# Designing a minibinder for a Bacillaceae glycosyltransferase 28 domain-containing protein

Target sequence: MIFVTLGTQKFPFDRLLIELDRLIENEFLTDEIVAQRGYSTYTPKNYQSFDFLSSREIAKYFRKASLIVTHAGTSSIMEGIENKKKVIVVPRQKKYGEHVDNHQLDITSVFVKHNFVAAVHDMNELGVTIQTIGEKVFEAYPFGSRMLVDSVSGYLSELAEERRRVR

Starting binder sequence: MSSFESALRALREDLRELGRASGVSDDLVQILIFHIEDEIEENRDDDESEEDLERIMREIVRIVQRYLARFRQ

This is the structural model for those sequences.
Amino acid sequence: MIFVTLGTQKFPFDRLLIELDRLIENEFLTDEIVAQRGYSTYTPKNYQSFDFLSSREIAKYFRKASLIVTHAGTSSIMEGIENKKKVIVVPRQKKYGEHVDNHQLDITSVFVKHNFVAAVHDMNELGVTIQTIGEKVFEAYPFGSRMLVDSVSGYLSELAEERRRVR
Amino acid sequence: MSSFESALRALREDLRELGRASGVSDDLVQILIFHIEDEIEENRDDDESEEDLERIMREIVRIVQRYLARFRQ
């Protein structure tokens, strides 16, 4: 099962959903696909999808997946890596109205440069990338735990809670 | 440039310096910066003073420093 996640940015990312539908319809892919669409407006015809999933449901699909296809959100990429999954990153691009800027291209370029993930920028490459990903070997991500991110998040959350009580 | 944007810029520079001192490439430090910026934005308080922002950014640098120290041996 391929888990596809587009994040929760308030921009459509229909381009990816449509290409996956086309690949299944044309029998180029036979994999089972489950997609989290976020604010995308396209409803797939050939695979299961949801607008939004709870954090628990997201974690479940990351564990069950054999492959992750994701937008270039840092949380989604890291969840794939920590679950020891191969990750294909499809960055949202401003020119397609998928984001306010191109910062997902910057995130993608760093992860690809170090061979932590594969990337697809043009949808005509998506099918072949999925079919060949099983043969790719990726470098181990050197910070391989969420401990740092959780420590920073914990500090900031405690500070915000304290400021609410004092105000 | 706002006080928040200035504080964030200083944070990035501090993290890059810390990474270089720890033998971590600038590119890998940039991944950490992406994560930290996401967490700051999610937990941000718009009413934070310039002094509070500087304190917060310094503590974030200390958290990262303690983490990276584990890998220098």

The target–binder complexes described here are computer models, and every binding outcome is predicted from them rather than measured.

## Design 1: Leu32Asp

Leu32, in the binder's second helix, rests against target Phe143 and Leu148 and is changed to aspartate. Predicted affinity increases, and this design becomes the template, the sequence on which further changes are made.

Asp32 forms a salt bridge with target Arg146 and touches Val149. Binder His35 gains a hydrogen bond to the same arginine, while binder Val24 and Leu28 lose contact with target Phe143. Pairing with the arginine's positive charge probably outweighs the lost hydrophobic packing.

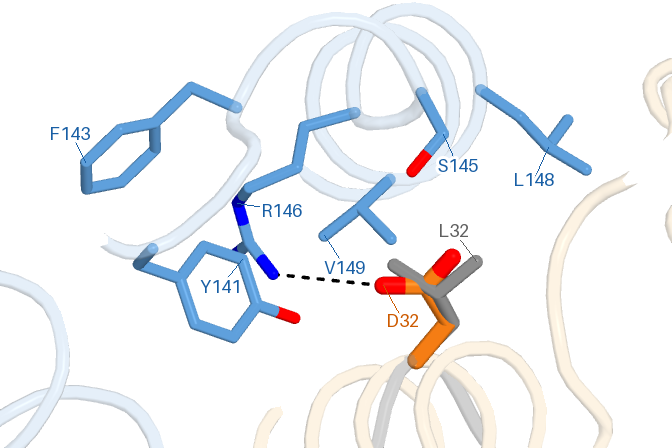
Leu32Asp near target Phe143, Arg146, Leu148 and Val149, with the old side chain in gray, the new one in orange and target residues in blue. Each close-up shows one of several predicted models, with close polar atoms joined by dashes; a bond that most other predictions lack is treated as absent in the text.

## Design 2: Leu28Glu and Phe34Leu

Both changes fall in the second helix, where Leu28 contacts target Phe116, Tyr141 and Pro142, and Phe34 lies against target Asp106, Ile107 and Val110. Predicted affinity decreases sharply, so the template stays.

The model finds no reliable binding position, leaving no new contacts to read. Placing a charge among aromatic residues could be costly, as could losing the phenyl ring, and this design cannot separate the two.

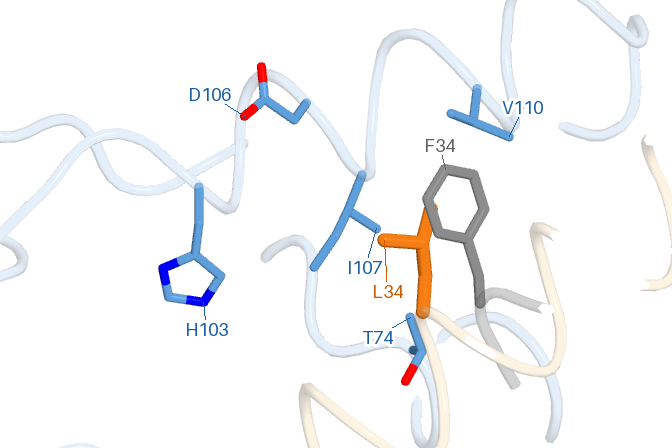
Phe34Leu beside target Asp106, Ile107 and Val110.

## Design 3: Asp32Met

Methionine replaces Asp32, the salt-bridge partner of target Arg146. The result is a decrease in predicted affinity, and aspartate is retained.

Met32 touches target Leu148, and the binder shifts, bringing its Asp14 against target Tyr155. Both the salt bridge and the bond from binder His35 to Arg146 disappear. Like the original leucine, a hydrophobic side chain here seems a poor trade for those polar interactions.

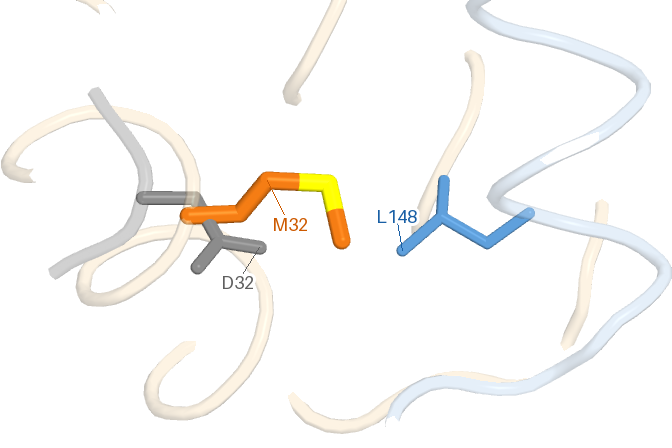
Asp32Met near target Leu148, with the earlier binder superimposed on the new pose.

## Design 4: Arg55Leu

Arg55, in the binder's third helix, only grazes target Tyr155 and is changed to leucine. Predicted affinity is essentially unchanged, and the template stands.

Leu55 makes no consistent contact with the target, and binder Ile31 loses its contact with target Phe116. Position 55 probably lies too near the edge of the interface for its charge to matter much.

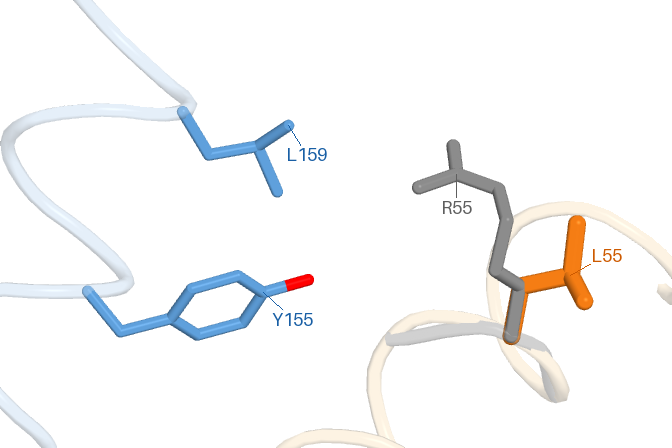
Arg55Leu near target Tyr155 and Leu159.

## Design 5: Leu28Phe

This change puts an aromatic ring in place of Leu28, which nestles against target Phe116, Tyr141 and Pro142. Predicted affinity decreases, and the change is dropped.

Phe28 keeps those partners and also reaches target His114. Binder Ile31 loses target Phe116, but that also happens in design 4 without penalty. The contacts therefore do not explain the decrease, although a broad, rigid ring may fit this site awkwardly.

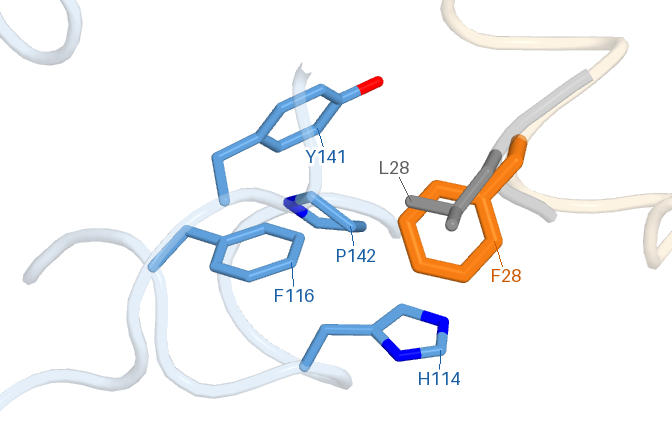
Leu28Phe among target His114, Phe116, Tyr141 and Pro142.

## Design 6: Phe34Met

Phe34, whose ring covers target Asp106, Ile107 and Val110, becomes methionine. A large decrease in predicted affinity follows, and the template keeps phenylalanine.

As in design 2, the binder cannot be placed with confidence, but here position 34 alone is responsible. Methionine is also hydrophobic, which suggests that this site needs the flat, broad surface of an aromatic ring.

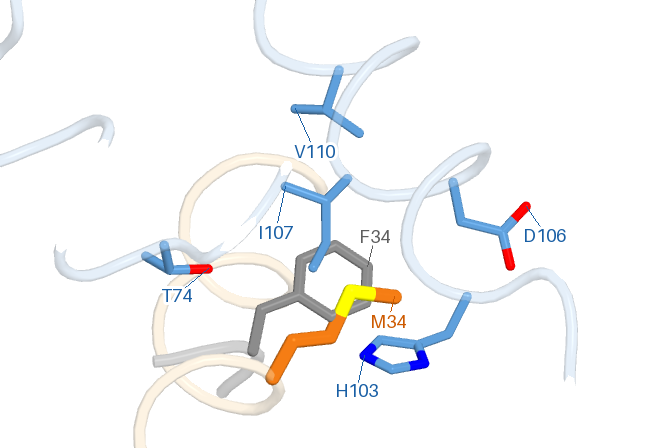
Phe34Met beside target Asp106, Ile107 and Val110.

## Design 7: Leu28Met and Asn43Ser

Leu28 sits against target Phe116, Tyr141 and Pro142. Farther along the second helix, Asn43 touches target Leu156 and hydrogen-bonds through its backbone to Arg163. With methionine and serine in their places, predicted affinity holds steady, and neither change is carried forward.

Met28 keeps leucine's partners and adds target His114, perhaps fitting more easily than phenylalanine because it can flex. Ser43 preserves asparagine's contacts, as is reasonable when the hydrogen bond comes from the backbone.

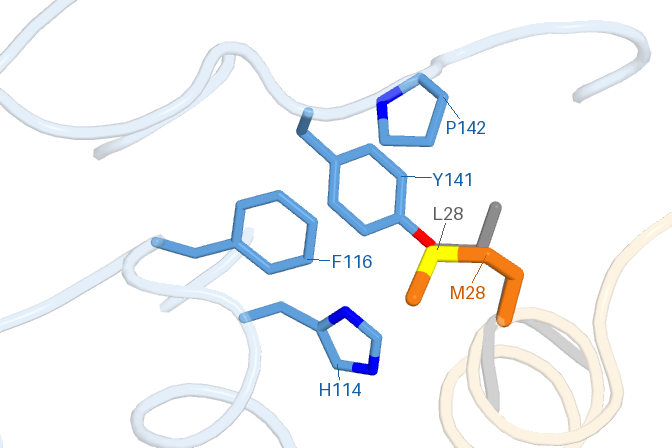
Leu28Met among target His114, Phe116, Tyr141 and Pro142.

## Design 8: Leu28Ile

Leu28, still against target Phe116, Tyr141 and Pro142, is exchanged for its isomer isoleucine. The change makes little difference to predicted affinity, and leucine stays.

Ile28 touches the same residues. The site appears to accept a medium-sized aliphatic side chain wherever it branches.

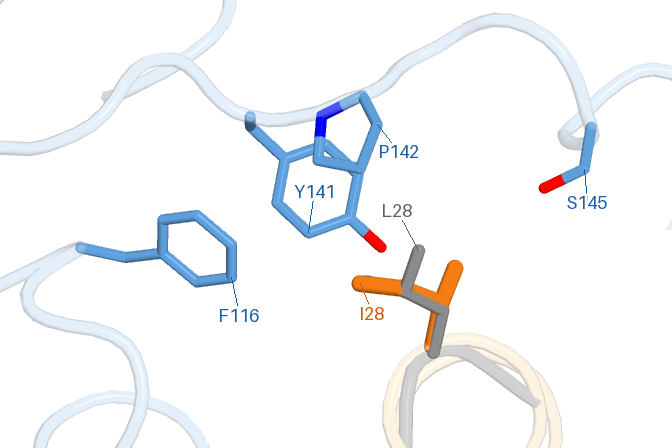
Leu28Ile against target Phe116, Tyr141 and Pro142.

## Design 9: Arg55Ala

Arg55, in marginal contact with target Tyr155, is shortened to alanine. Predicted affinity stays level, so the template is unaltered.

Ala55 likewise only brushes the tyrosine. With arginine, leucine and alanine faring alike, this side chain probably contributes little.

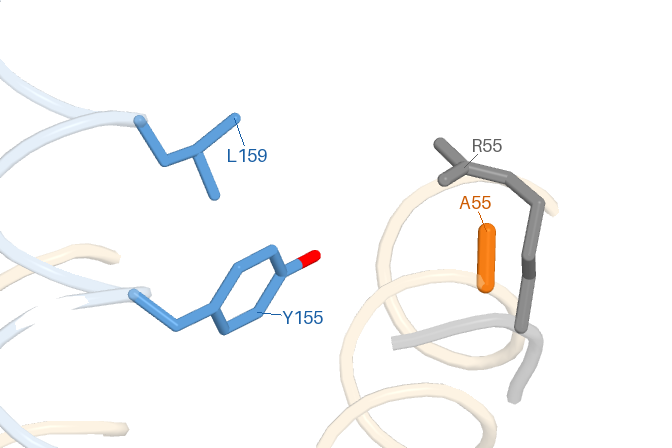
Arg55Ala near target Tyr155 and Leu159.

## Design 10: Phe34Trp and Asp52Glu

Tryptophan replaces Phe34 against target Asp106, Ile107 and Val110. In the third helix, glutamate replaces Asp52, which has no lasting target contact in the template. Together they increase predicted affinity, and both join Asp32 in the new template.

Trp34 keeps phenylalanine's partners and extends to target Thr74 and His103, while Glu52 just reaches target Arg163. Binder Asp38 moves its hydrogen bond from target Thr74 to the backbone of Ser75. A larger aromatic surface would fit the lesson of design 6, and a longer acid could approach the arginine more easily. Neither change is tested alone, so the gain belongs to the pair.

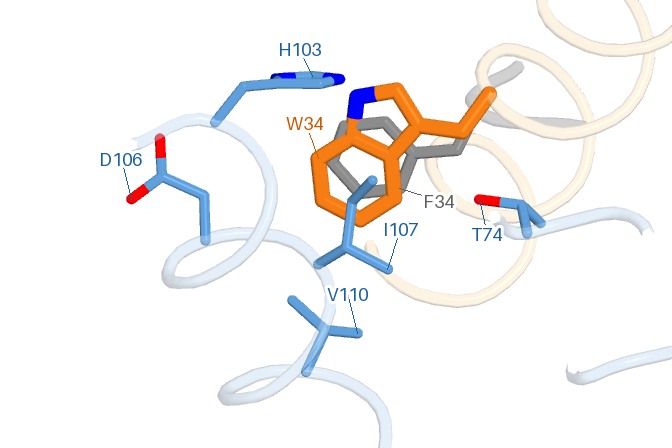
Phe34Trp among target Thr74, His103, Asp106, Ile107 and Val110.

## Design 11: Leu15Val

Leu15, in the binder's first helix, touches target Leu148 and is changed to the smaller valine. Predicted affinity increases, and Val15 enters the template.

Valine keeps the contact with Leu148, and binder Ile36 now meets that residue too. The shorter side chain may let the binder's helices settle more closely around this exposed leucine, though the contacts offer only a modest clue.

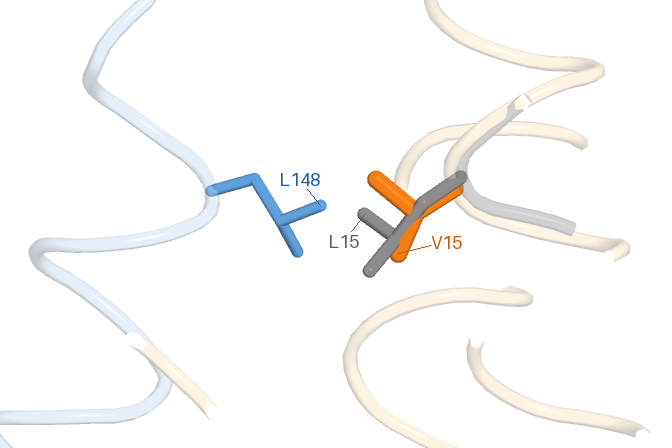
Leu15Val next to target Leu148.

## Design 12: Ile56Ala

Ile56, in the third helix, leans on target Leu159 and is cut back to alanine. There is no appreciable change in predicted affinity, and isoleucine is kept.

Ala56 makes only glancing contact with target Tyr155 and Leu159, while binder Ile60 gains contact with target Leu156. The neighbor may compensate, or the original contact may be worth little.

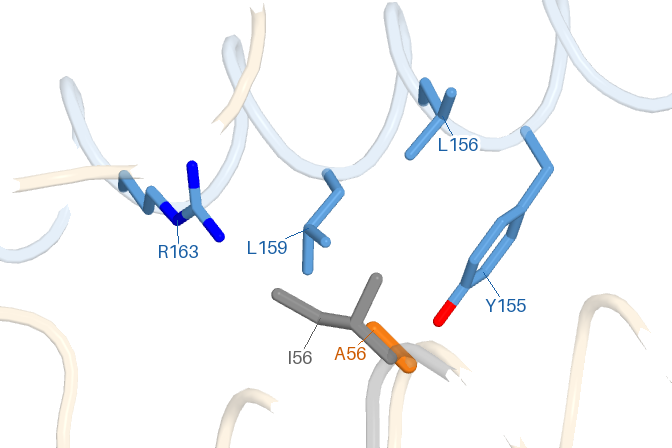
Ile56Ala near target Tyr155, Leu156 and Leu159.

## Design 13: Ile56Val

The same Ile56, against target Leu159, becomes valine, which is one carbon smaller. Predicted affinity again matches that of the template, which remains in place.

Val56 retains the Leu159 contact. Taken with the alanine result, this suggests that size matters little here across the range tried.

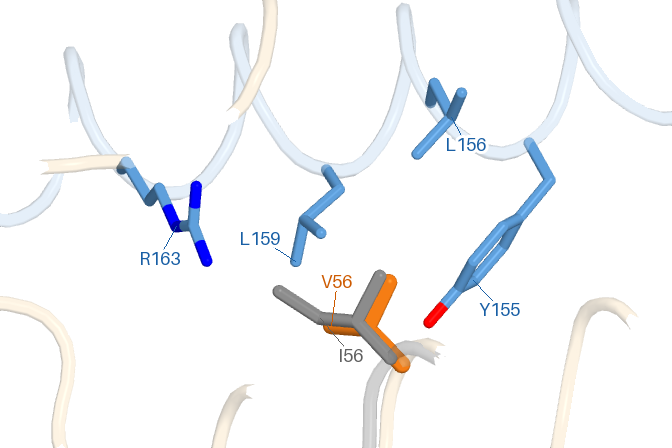
Ile56Val near target Tyr155, Leu156 and Leu159.

## Design 14: Glu48Gln

Glu48, in the loop between the second and third helices, forms a salt bridge with target Arg163. Changing it to neutral glutamine leaves predicted affinity about the same, and the change is not adopted.

Gln48 only skims the arginine, and binder Ile60 picks up target Leu156. This salt bridge seems dispensable, perhaps because it is exposed to water or because binder Glu52 supplies another negative charge nearby.

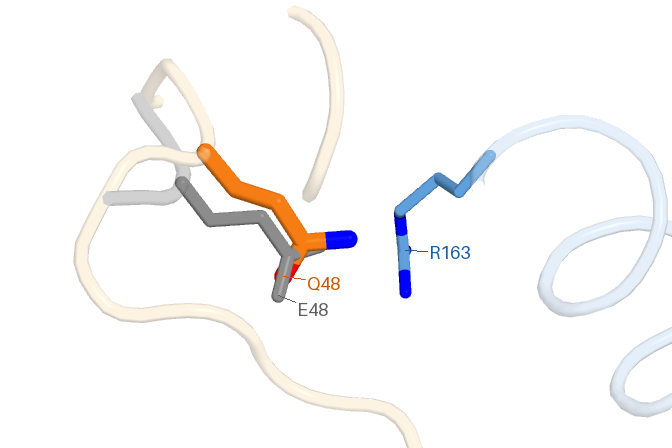
Glu48Gln near target Arg163.

## Design 15: Glu39Gln

Glu39, in the second helix, hydrogen-bonds to target Ser75 and is changed to glutamine. Predicted affinity shows no clear movement, so the template keeps glutamate.

Gln39 maintains the hydrogen bond and touches target Ser153, while binder Trp34 loses contact with target Asp106. An amide can bond to a serine hydroxyl just as a carboxylate can, so the charge is probably unnecessary.

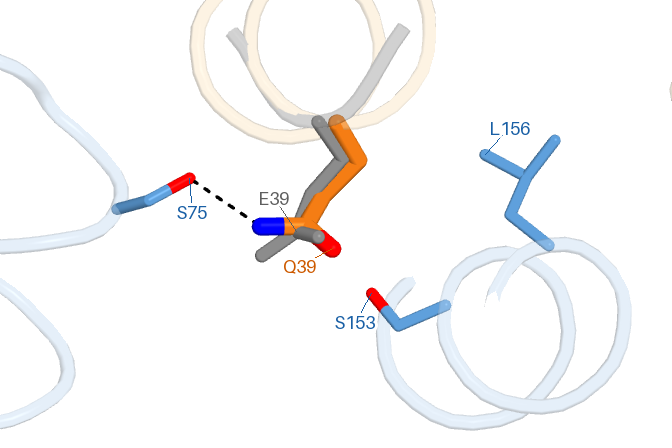
Glu39Gln near target Ser75, Ser153 and Leu156.

## Design 16: Asp32Ala

Asp32, which pairs with target Arg146 and touches Val149, is trimmed to alanine. Predicted affinity decreases, and the template is retained.

Ala32 has no stable target contact. Binder His35 again loses its bond to Arg146, and binder Asn43 loses its backbone bond to target Arg163. Since alanine, leucine and methionine all trail aspartate, its advantage likely comes from the carboxylate rather than from small size.

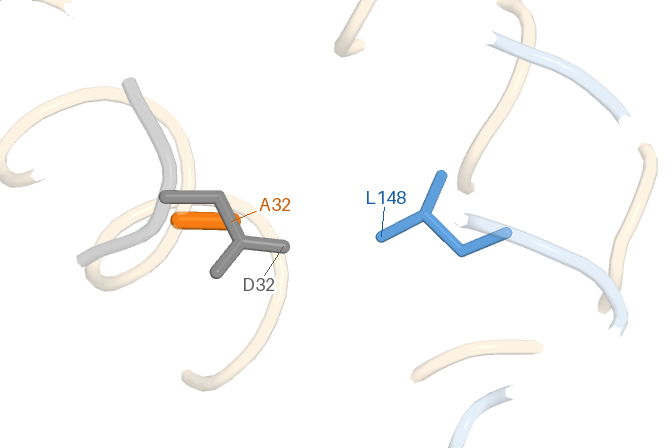
Asp32Ala near target Leu148, with the earlier binder overlaid on the new pose.

## The best design and what the target favors

The best overall is design 11, carrying Leu15Val, Leu32Asp, Phe34Trp and Asp52Glu. Its predicted affinity is far higher than that of the starting binder, and its interface is modeled with confidence.

Final binder sequence: MSSFESALRALREDVRELGRASGVSDDLVQIDIWHIEDEIEENRDDDESEEELERIMREIVRIVQRYLARFRQ

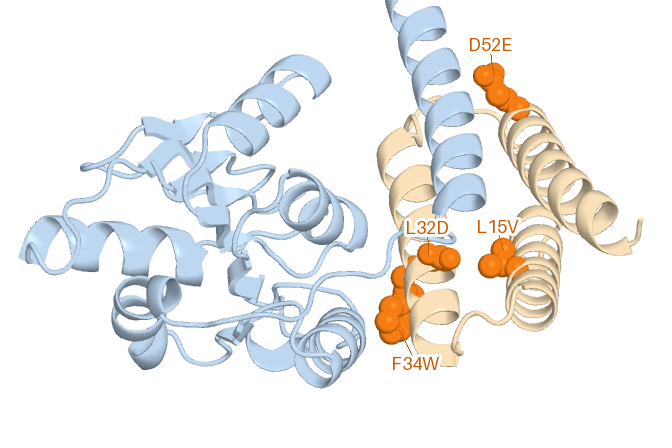
The final complex, with the target in pale blue, the binder in pale orange and side chains that differ from the start as orange spheres.

The predictions favor an interface centered on the binder's second helix. Position 34 calls for an aromatic side chain against target Ile107 and Val110, with tryptophan, tested alongside Glu52, also reaching target Thr74 and His103. Position 32 favors aspartate, which engages target Arg146 together with binder His35. Position 28 suits a medium aliphatic residue against target Phe116, Tyr141 and Pro142. In the first helix, valine is preferred to leucine at position 15, beside target Leu148.

The third helix adds contacts from binder Ile60, Ile63, Val64 and Tyr67 along the target stretch from Met147 to Tyr155, though their importance is untested. Binder Glu52 pairs with target Arg163 in the final model. Binder positions 39, 43, 48, 55 and 56 tolerate the changes tried without a predicted gain.

The predictions argue against giving up the aromatic ring at position 34, replacing Asp32 with a nonpolar residue, or putting phenylalanine at position 28. Glutamate at 28 is also suspect, although it appears only together with Phe34Leu.